Mutational trials of a minibinder against a glycosyltransferase 2-like domain-containing protein

Target sequence: MRKNINSIRGGVSVITCTNRPRFFNNIIANYKTQLYQKKELIIVINKDSMSLAKYRQKVRGYKNISVYKVPERVSLGRCLNYAISKTKYPFIAKFDDDDYYSPHYLKQQMNDLHRTGADMVGKRAFMTYLQSRKLLILRYPKQHNKFVRALAGGTILFRKRVCNRVRFANISLGEDAKFIRACLARGYKIYASHPRNYIAVRRTNKKSHTWKAGDSYLMSGSRVLARSIRLRILASRKLI

Starting binder, 75 residues: SLEEEVKKIPGVDVRIIRMERDGNGKVLKIVFEVTVKESTTDEEQWEIFLSILRIAEIYKGENVEVEAIFKKVKN

This is the structural model for those sequences.
């Protein structure tokens, strides 16, 4: 059998933990529109008032989408480990429920993972929309197209075999940073892609964010990309 | 088509008002006019914009610049 290019690239299991019903359609849209073909989605509901049966009904028409539920008291790190235990593909992509992932996102990230030989890929330089200011910024603008020691937690994509050595810690804040540090301590290599194809959203309702940092903090060291109330996204190379 | 797909976005009227190309005909930027109800919130406008962006990126590639100009009208 000729080497199957898709087998070398491998299938991608997208995992998303959520405790917010209002983002469920966003989870589906971010996954369904990915042009990368060999994929699945594992959704773990982490809110007692969200009905498992209801959300399983919402996805029953889709192949390769599965919904699970864990008690609300379970930490985000344990929720993520649970999601990983349900995956079938050799590559894991973590999608946050409230961010934007372009149709080209998985293709870009998988290409960079394979091209660089990294164990994990993600975004260090990344676009953030500050909703209250109607402002698009580029955080860490010089940290792209290189091996790095930190990534935006909504952007990590890694070889599942990493999980033979490293698990998410039993915490709900900083779980991604700690997972990345543990990977680095084990000698795993971590690569930051070009910031295109992903937008983190910082909403005016601060209770919807696990990270409670203020807008002024996020703007420190960032490059402003757009200042107009007209919404404009610059995804081209000229951002850098 | 891109125009057909953006018209499927529920509850809004979307039209292309400008398309900018490079010397080889590749689309570099698309400007959309989006007509919404005066009651439309900033979060709803952002979600509408992301729907437009996603469709544009499917049809025109990952490097296309997208601008949406929102116009509010009374019901």
């Amino acid at each position: 059998m000729r080497k199957n290019i898709n087998s070398i690239r491998g299938g991608v299991s997208v995992i998303t933990c959520t405790n917010r019903p209002r983002f469920f359609n966003n989870i589906i849209a971010n996954y369904k529109t990915q042009l990368y073909q060999k994929k699945e989605l594992i959704i773990v509901i982490n809110k007692d008032s969200m009905s498992l049966a209801k959300y399983r009904q919402k996805v029953r028409g889709y192949k390769n989408i599965s919904v699970y539920k864990v008690p609300e008291r379970v930490s985000l790190g344990r929720c993520l480990n649970y999601a990983i235990s349900k995956t079938k593909y050799p590559f894991i992509a973590k999608f946050d429920d409230d961010d934007y992932y372009s149709p080209h996102y998985l293709k870009q990230q998988m290409n960079d993972l394979h091209r660089t030989g990294a164990d994990m890929v993600g975004k260090r330089a990344f676009m953030t929309y500050l909703q209250s200011r109607k402002l698009l910024i580029l955080r860490y603008p010089k940290q792209h197209n290189k091996f790095v020691r930190a990534l935006a937690g909504g952007t990590i994509l890694f070889r599942k075999r990493v999980c033979n050595r490293v698990r998410f810690a039993n915490i709900s804040l900083g779980e991604d940073a700690k997972f990345i540090r543990a990977c680095l301590a084990r000698g795993y290599k971590i690569y930051a892609s070009h910031p295109r194809n992903y937008i983190a959203v910082r909403r005016t309702n601060k209770k919807s964010h696990t990270w409670k940092a203020g807008d002024s903090y996020l703007m420190s060291g960032s490059r402003v990309l757009a200042r107009s109330i007209r919404l404009r996204i610059l995804a081209s190379r000229k951002l850098i | 088509s891109l125009e057909e797909e953006v018209k499927k976005i529920p509850g809004v009227d979307v039209r292309i008002i400008r398309m900018e190309r490079d010397g080889n005909g590749k689309v570099l930027k698309i400007v959309f006019e989006v007509t919404v109800k005066e009651s439309t919130t900033d979060e709803e406008q952002w979600e509408i914009f992301l729907s437009i962006l996603r469709i544009a990126e499917i049809y025109k590639g990952e490097n296309v610049e997208v601008e949406a100009i929102f116009k509010k009208v009374k019901n």

The site on this glycosyltransferase 2-like domain-containing protein combined a hydrophobic patch (Y100, Y129, I199, V201, L231, I233) with a basic rim (K134, R196, R203, R232). The binder's second helix laid W46, F49, L50 and L53 on the patch, while its third strand ran alongside target residues 231 to 234. All structures and changes in binding described here were predicted by computation, and none was observed experimentally. Mutations always refer to the binder, and residues numbered above 75 belong to the target.

Trial 1, L53F/E62S/N63H, ranked far lower than the starting design. L53 had rested against target Y100 and I233, while E62 and N63, in the loop after the second helix, had hydrogen-bonded to N197 and R196, respectively. The variant could not be placed reliably on the target, so the loss could not be traced to any one mutation.

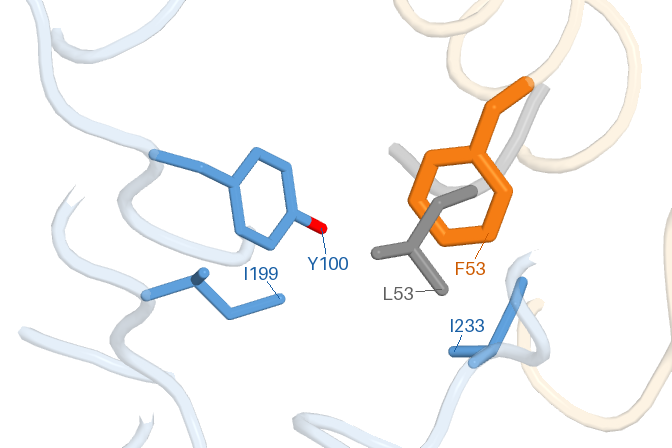
L53F beside target Y100, I199 and I233, with the old side chain in gray, the new one in orange and target residues in blue. Only one of the repeated predictions is pictured each time, with dashes for its possible hydrogen bonds; the text counts only contacts that most of the models share.

In trial 2, E43W/V64Q gave a much poorer predicted binder. On the helix, tryptophan lay against target V201 and R203 but gave up the salt bridge from E43 to R203. Loop position 64 had no stable contact with either side chain. The added nonpolar surface may have been a poor exchange for a charge pair.

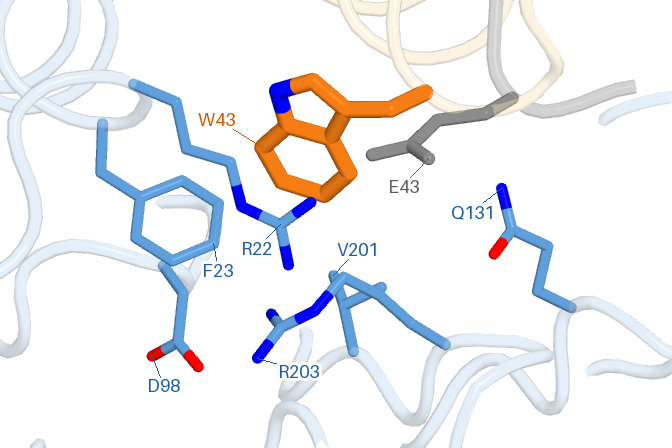
E43W among target R22, Q131, V201 and R203.

Trial 3 introduced E43Y/Q45I/I58E along the helix, and the modelled interface deteriorated sharply. The binder shifted, with Y43 meeting target Y100 instead of R203. E58 lost the contact that isoleucine had made with P103, and position 45 remained off the interface. Losing the acid at 43 and putting a charge at 58 were both plausible costs.

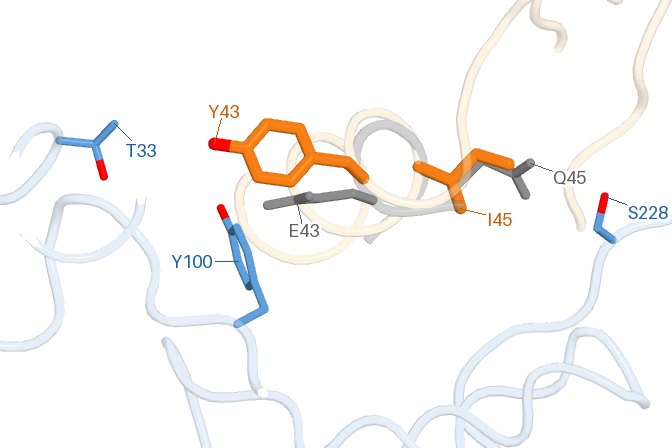
E43Y and Q45I with target T33, Y100 and S228, the old binder superimposed on the new pose.

F49H/R54L/E57K, in trial 4, ranked far worse. On the helix, F49 had covered target L231 and I233, R54 had hydrogen-bonded to target N30 and T33, and E57 had done so to Y100 and S102. Each mutation changed the character of its side chain, and no dependable pose emerged to separate their effects.

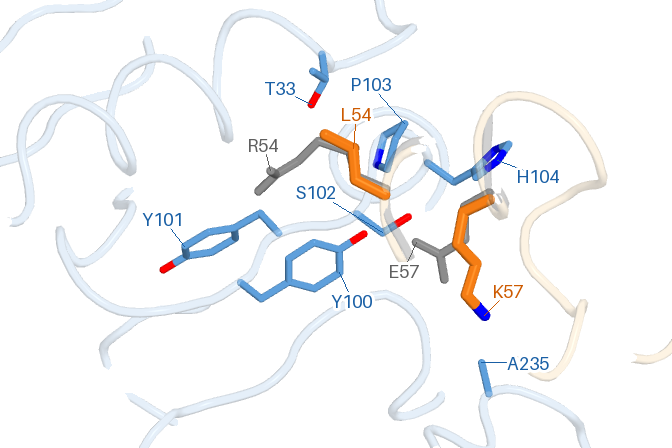
R54L and E57K near target T33, Y100, S102 and H104, the variant superimposed on the earlier pose.

With E62K/E65Q, the design in trial 5 was expected to be a much weaker binder. K62 stayed against target H104 but lost contact with R196 and N197. On the third strand, Q65 kept neither the salt bridge to R232 nor the contact with L234. Making the binder more positive beside target arginines probably contributed.

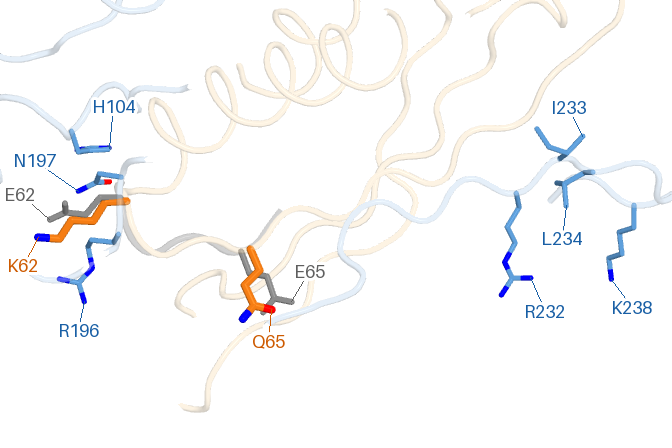
E62K and E65Q with target H104, R196, N197, R232 and L234.

Trial 6 tested L53M/I58V, which ranked far lower. M53 still touched target Y100 but no longer I233, while V58 retained P103. Binder R54 also moved a hydrogen bond from target T33 to target N26. Branched leucine may fit between Y100 and I233 better than flexible methionine, although the contact changes were modest for so large a drop.

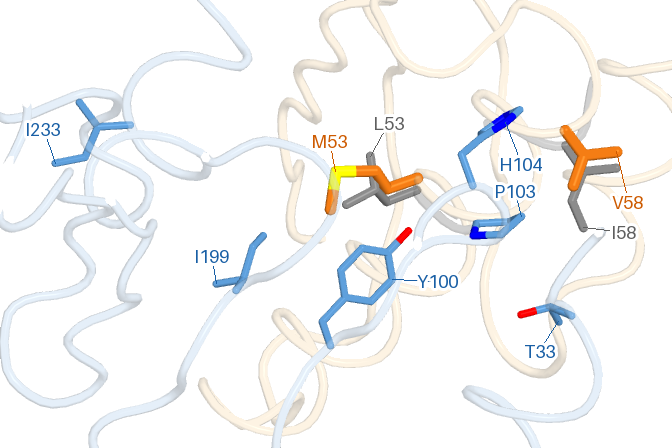
L53M and I58V with target T33, Y100, P103 and I233.

In trial 7, K29S/E57L/I58M produced a far poorer predicted binder. S29, on the second strand, removed a positive charge near target R232, and M58 reached target T33 as well as P103. However, L57 kept only its backbone hydrogen bond to H104, and binder R54 lost its bond to target T33. Leucine may have been ill suited to the polar groups around position 57.

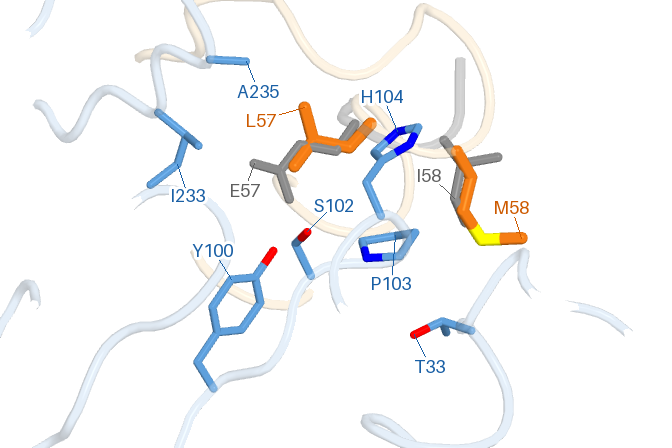
E57L and I58M with target T33, Y100, S102, P103 and H104.

Trial 8, R54K/E65I, ranked much worse. Lysine preserved much of the arginine's role but lost the contact with target A29 and the hydrogen bond to target T33. I65 disengaged from R232 and L234. Either the broad guanidinium group at 54 or the acid at 65 could have mattered.

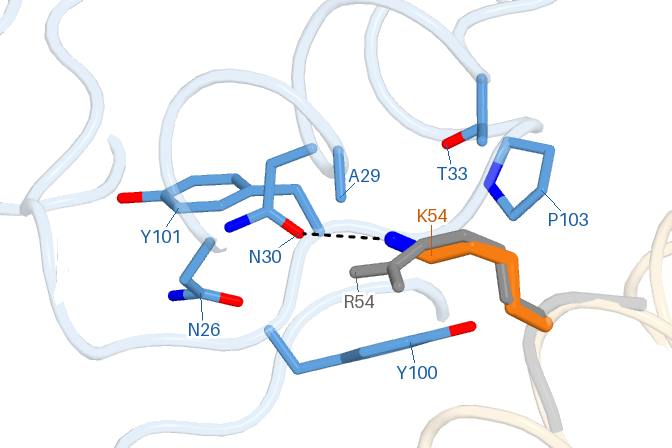
R54K among target A29, N30, T33, Y100 and P103.

Trial 9 introduced E43D/N63D, and the modelled interface improved. In the loop, D63 turned a hydrogen bond with target R196 into a salt bridge and added hydrogen bonding to S236. Binder E57 also paired with R196. The shorter acid at 43 touched Q131 instead of bridging to R203. Better charge matching around R196 was a plausible cause, but neither mutation was tested alone. Both were carried forward in the best design so far.

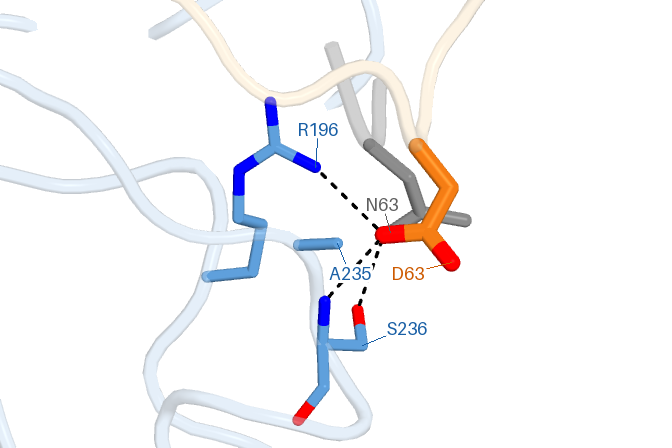
N63D with target R196, A235 and S236.

Against that design, L53F/E67Y ranked far lower in trial 10. Like methionine earlier, F53 kept target Y100 and lost I233, again suggesting a space shaped for leucine. On the third strand, Y67 lay against R232 and L234 but forfeited the salt bridge from E67 to R230.

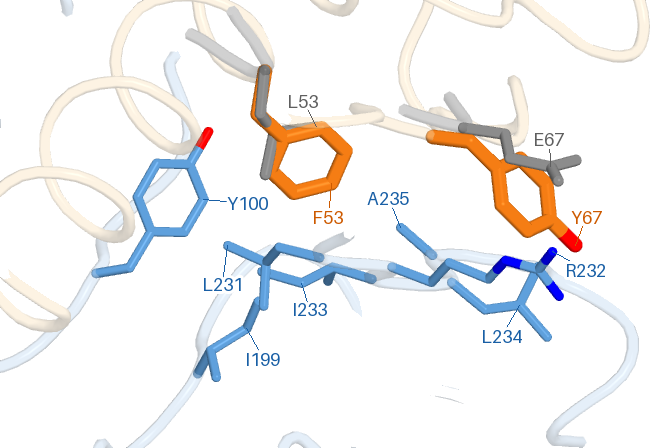
E67Y and L53F with target Y100, R232, I233 and L234.

In trial 11, L28Y/F49L/L50F was expected to be a weaker binder. L49 lost the phenylalanine's contacts with target L231, R232 and I233, whereas F50 extended beyond Y100 to D99 and V201. Position 28, on the second strand, lost only a glancing contact with R237. The wider reach at 50 may have failed to offset the loss at 49, or may itself have been unfavorable.

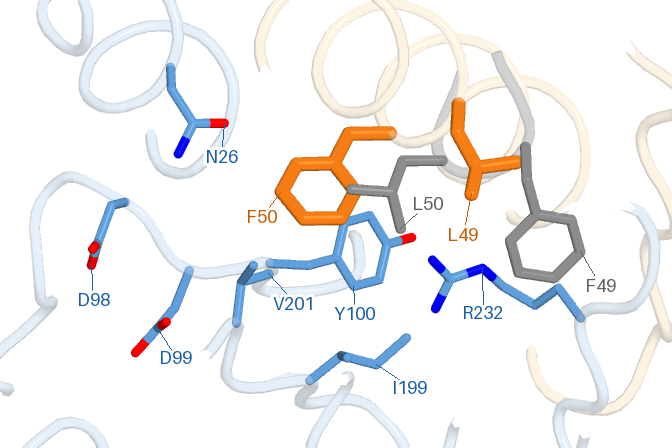
L50F and F49L with target D99, Y100, V201 and R232.

Trial 12, L50M/E57G/D63N, ranked about level with the best design so far and was not kept. M50 maintained the contact with target Y100. G57 retained only the backbone hydrogen bond to H104, and N63 let go of R196 and S236. New contacts, including a salt bridge from binder D43 to R203, may have compensated. Even so, neither acidic side chain, at 57 or 63, appeared indispensable.

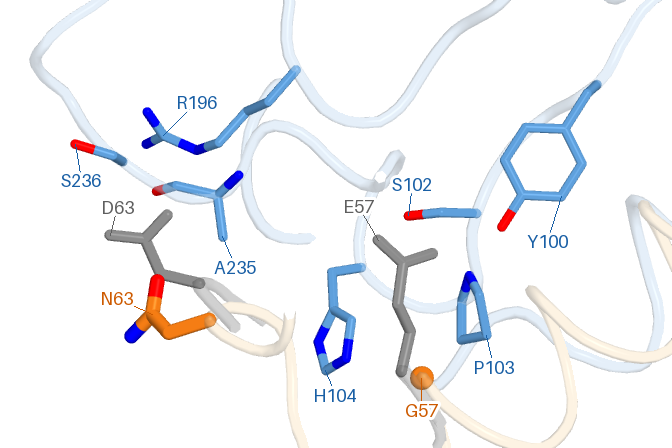
E57G and D63N with target Y100, H104, R196 and S236.

With L53Y/E62I/F70L, trial 13 yielded a much poorer predicted binder. E62 had formed a salt bridge with target K107, and F70, on the third strand, a backbone hydrogen bond with I229. The variant's placement was too uncertain to interpret, although a bulky tyrosine between Y100 and I233 was a reasonable suspect given the earlier replacements of L53.

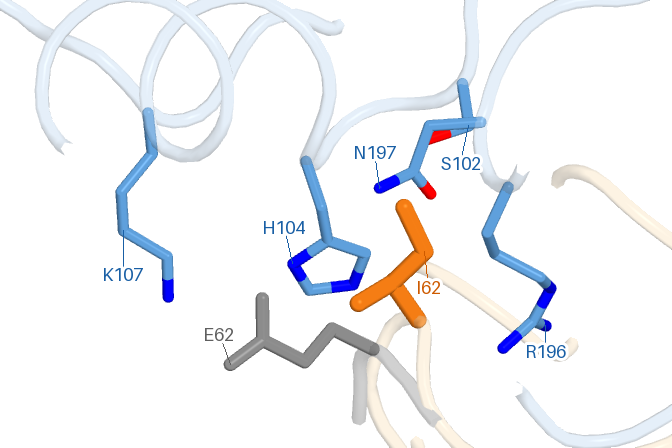
E62I near target H104, K107, R196 and N197, the variant superimposed on the earlier pose.

Trial 14 tested F49Y/L50Y, which ranked far worse. F49 had sat against target L231, R232 and I233, and L50 against Y100. No trustworthy complex was obtained. Burying hydroxyl groups on this largely nonpolar surface, or adding bulk at 50, may have been costly.

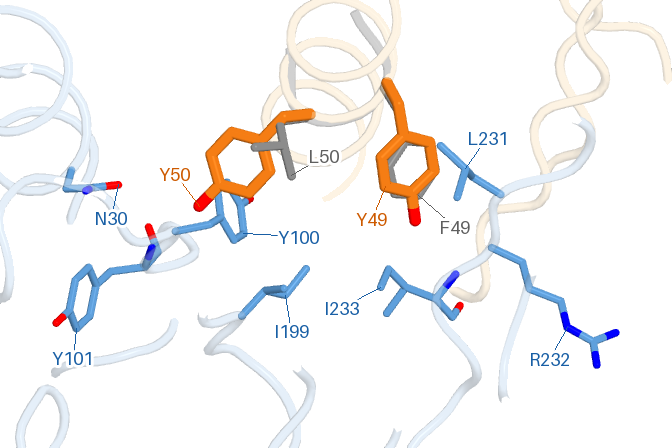
F49Y and L50Y near target Y100, I199, L231 and I233, the variant superimposed on the earlier pose.

After E47R/L50F/E62Y in trial 15, the modelled interface deteriorated greatly. On the helix, R47 lost the salt bridge to target R203 and only grazed target R22. Y62 lay against H104 and R196 without the salt bridge to K107. F50 again reached D99 and V201, and the binder shifted. Charge reversal facing the basic rim and crowding at 50 were both possible causes.

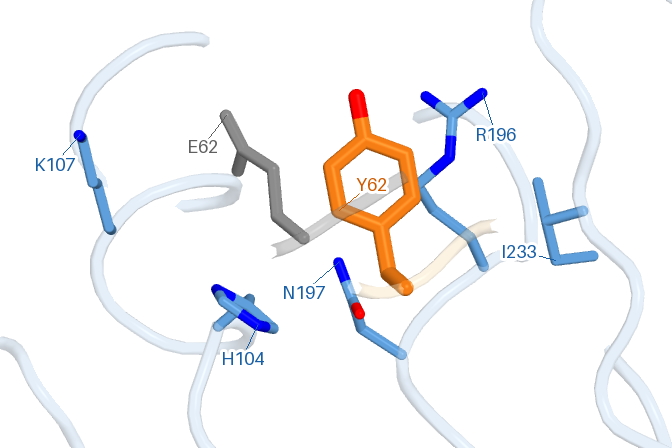
E62Y with target H104, K107, R196 and N197.

I58V/D63S/A68M, in trial 16, ranked much lower. V58 kept target P103 but lost target T33, and S63 merely brushed A235. On the third strand, M68 lost the backbone hydrogen bond to L231, and the pose moved. Because losing D63 had been tolerated in trial 12, disturbed strand pairing or the smaller residue at 58 seemed likelier explanations.

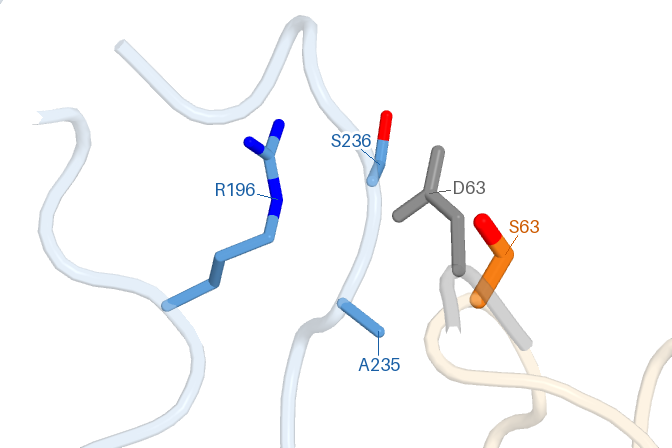
D63S with target R196, A235 and S236.

In trial 17, L50V/E62P/A68V gave a better predicted binder. V50 kept the contact with target Y100, P62 stayed against H104 despite losing the glutamate's polar contacts, and V68 preserved backbone pairing with L231. Elsewhere, binder D42 gained a backbone hydrogen bond with Q131, and D43 a salt bridge to target R22. Proline may have stiffened the loop and valine favored the strand, but the contacts did not single out a cause. All three mutations were carried forward.

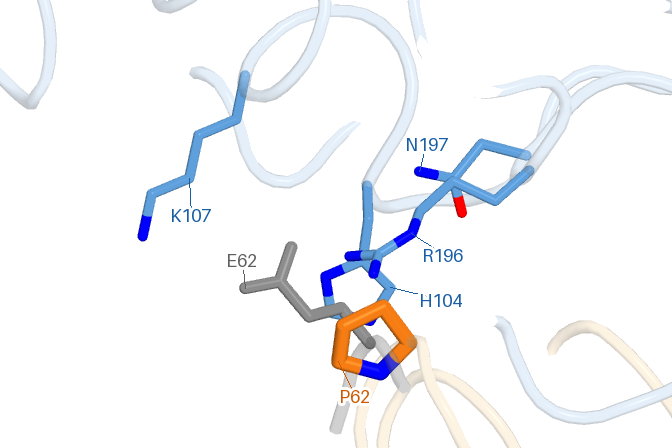
E62P with target H104, K107, R196 and N197.

Trial 18, R54L/V66Y/E67L, ranked far below the best design so far. R54 had lain across target A29, T33, Y100 and P103 while hydrogen-bonding to target N30. On the third strand, V66 had paired with the backbone of I233, and E67 had formed salt bridges with R230 and R232. Leucines could not supply those polar side-chain interactions, but without a credible pose the cause remained open.

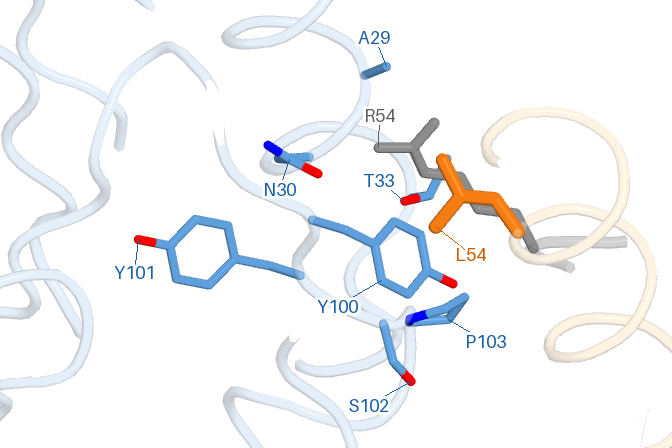
R54L near target A29, N30, T33, Y100 and P103, the variant superimposed on the earlier pose.

The best design overall came from trial 17 and carried E43D/L50V/E62P/N63D/A68V. It ranked higher than the starting design, and its interface was modelled with confidence.

Final binder sequence: SLEEEVKKIPGVDVRIIRMERDGNGKVLKIVFEVTVKESTTDDEQWEIFVSILRIAEIYKGPDVEVEVIFKKVKN

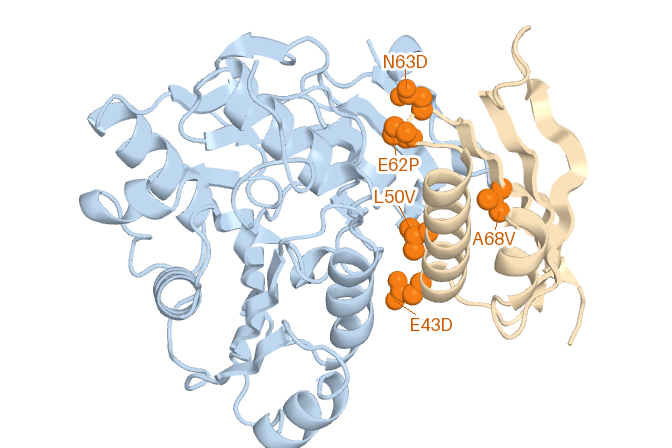
The final complex, with the target in pale blue, the binder in pale orange and side chains that differ from the start as orange spheres.

Because mutations were always made in groups, preferences at single positions remain inferences. The predictions favored a helix with a closely fitted hydrophobic face: F49 on target L231 and I233, L53 between Y100 and I233, I58 on P103, and an aliphatic residue such as valine at 50 against Y100. Binder W46 covered Y129, I199, V201 and L231 but was never varied. Arginine was favored at 54, where it combined nonpolar contact with a hydrogen bond to target N30. Along the third strand, valines at 66 and 68 supported backbone pairing with I233 and L231, and the preceding loop accepted proline at 62.

Around this core, the predictions favored acids facing the target's basic rim: D42 toward K134, D43 toward target R22 and R203, D63 toward R196, and E65 and E67 toward R230, R232 and K238. The acids at 57, 62 and 63 could be given up in some combinations. The changes to avoid, as judged by the lower-ranked designs, were aromatic residues at 43 or 50, replacement of F49, L53, R54 or I58, a long side chain at 68, loss of the acid at 65 or 67, and positive charges in place of acids at the interface.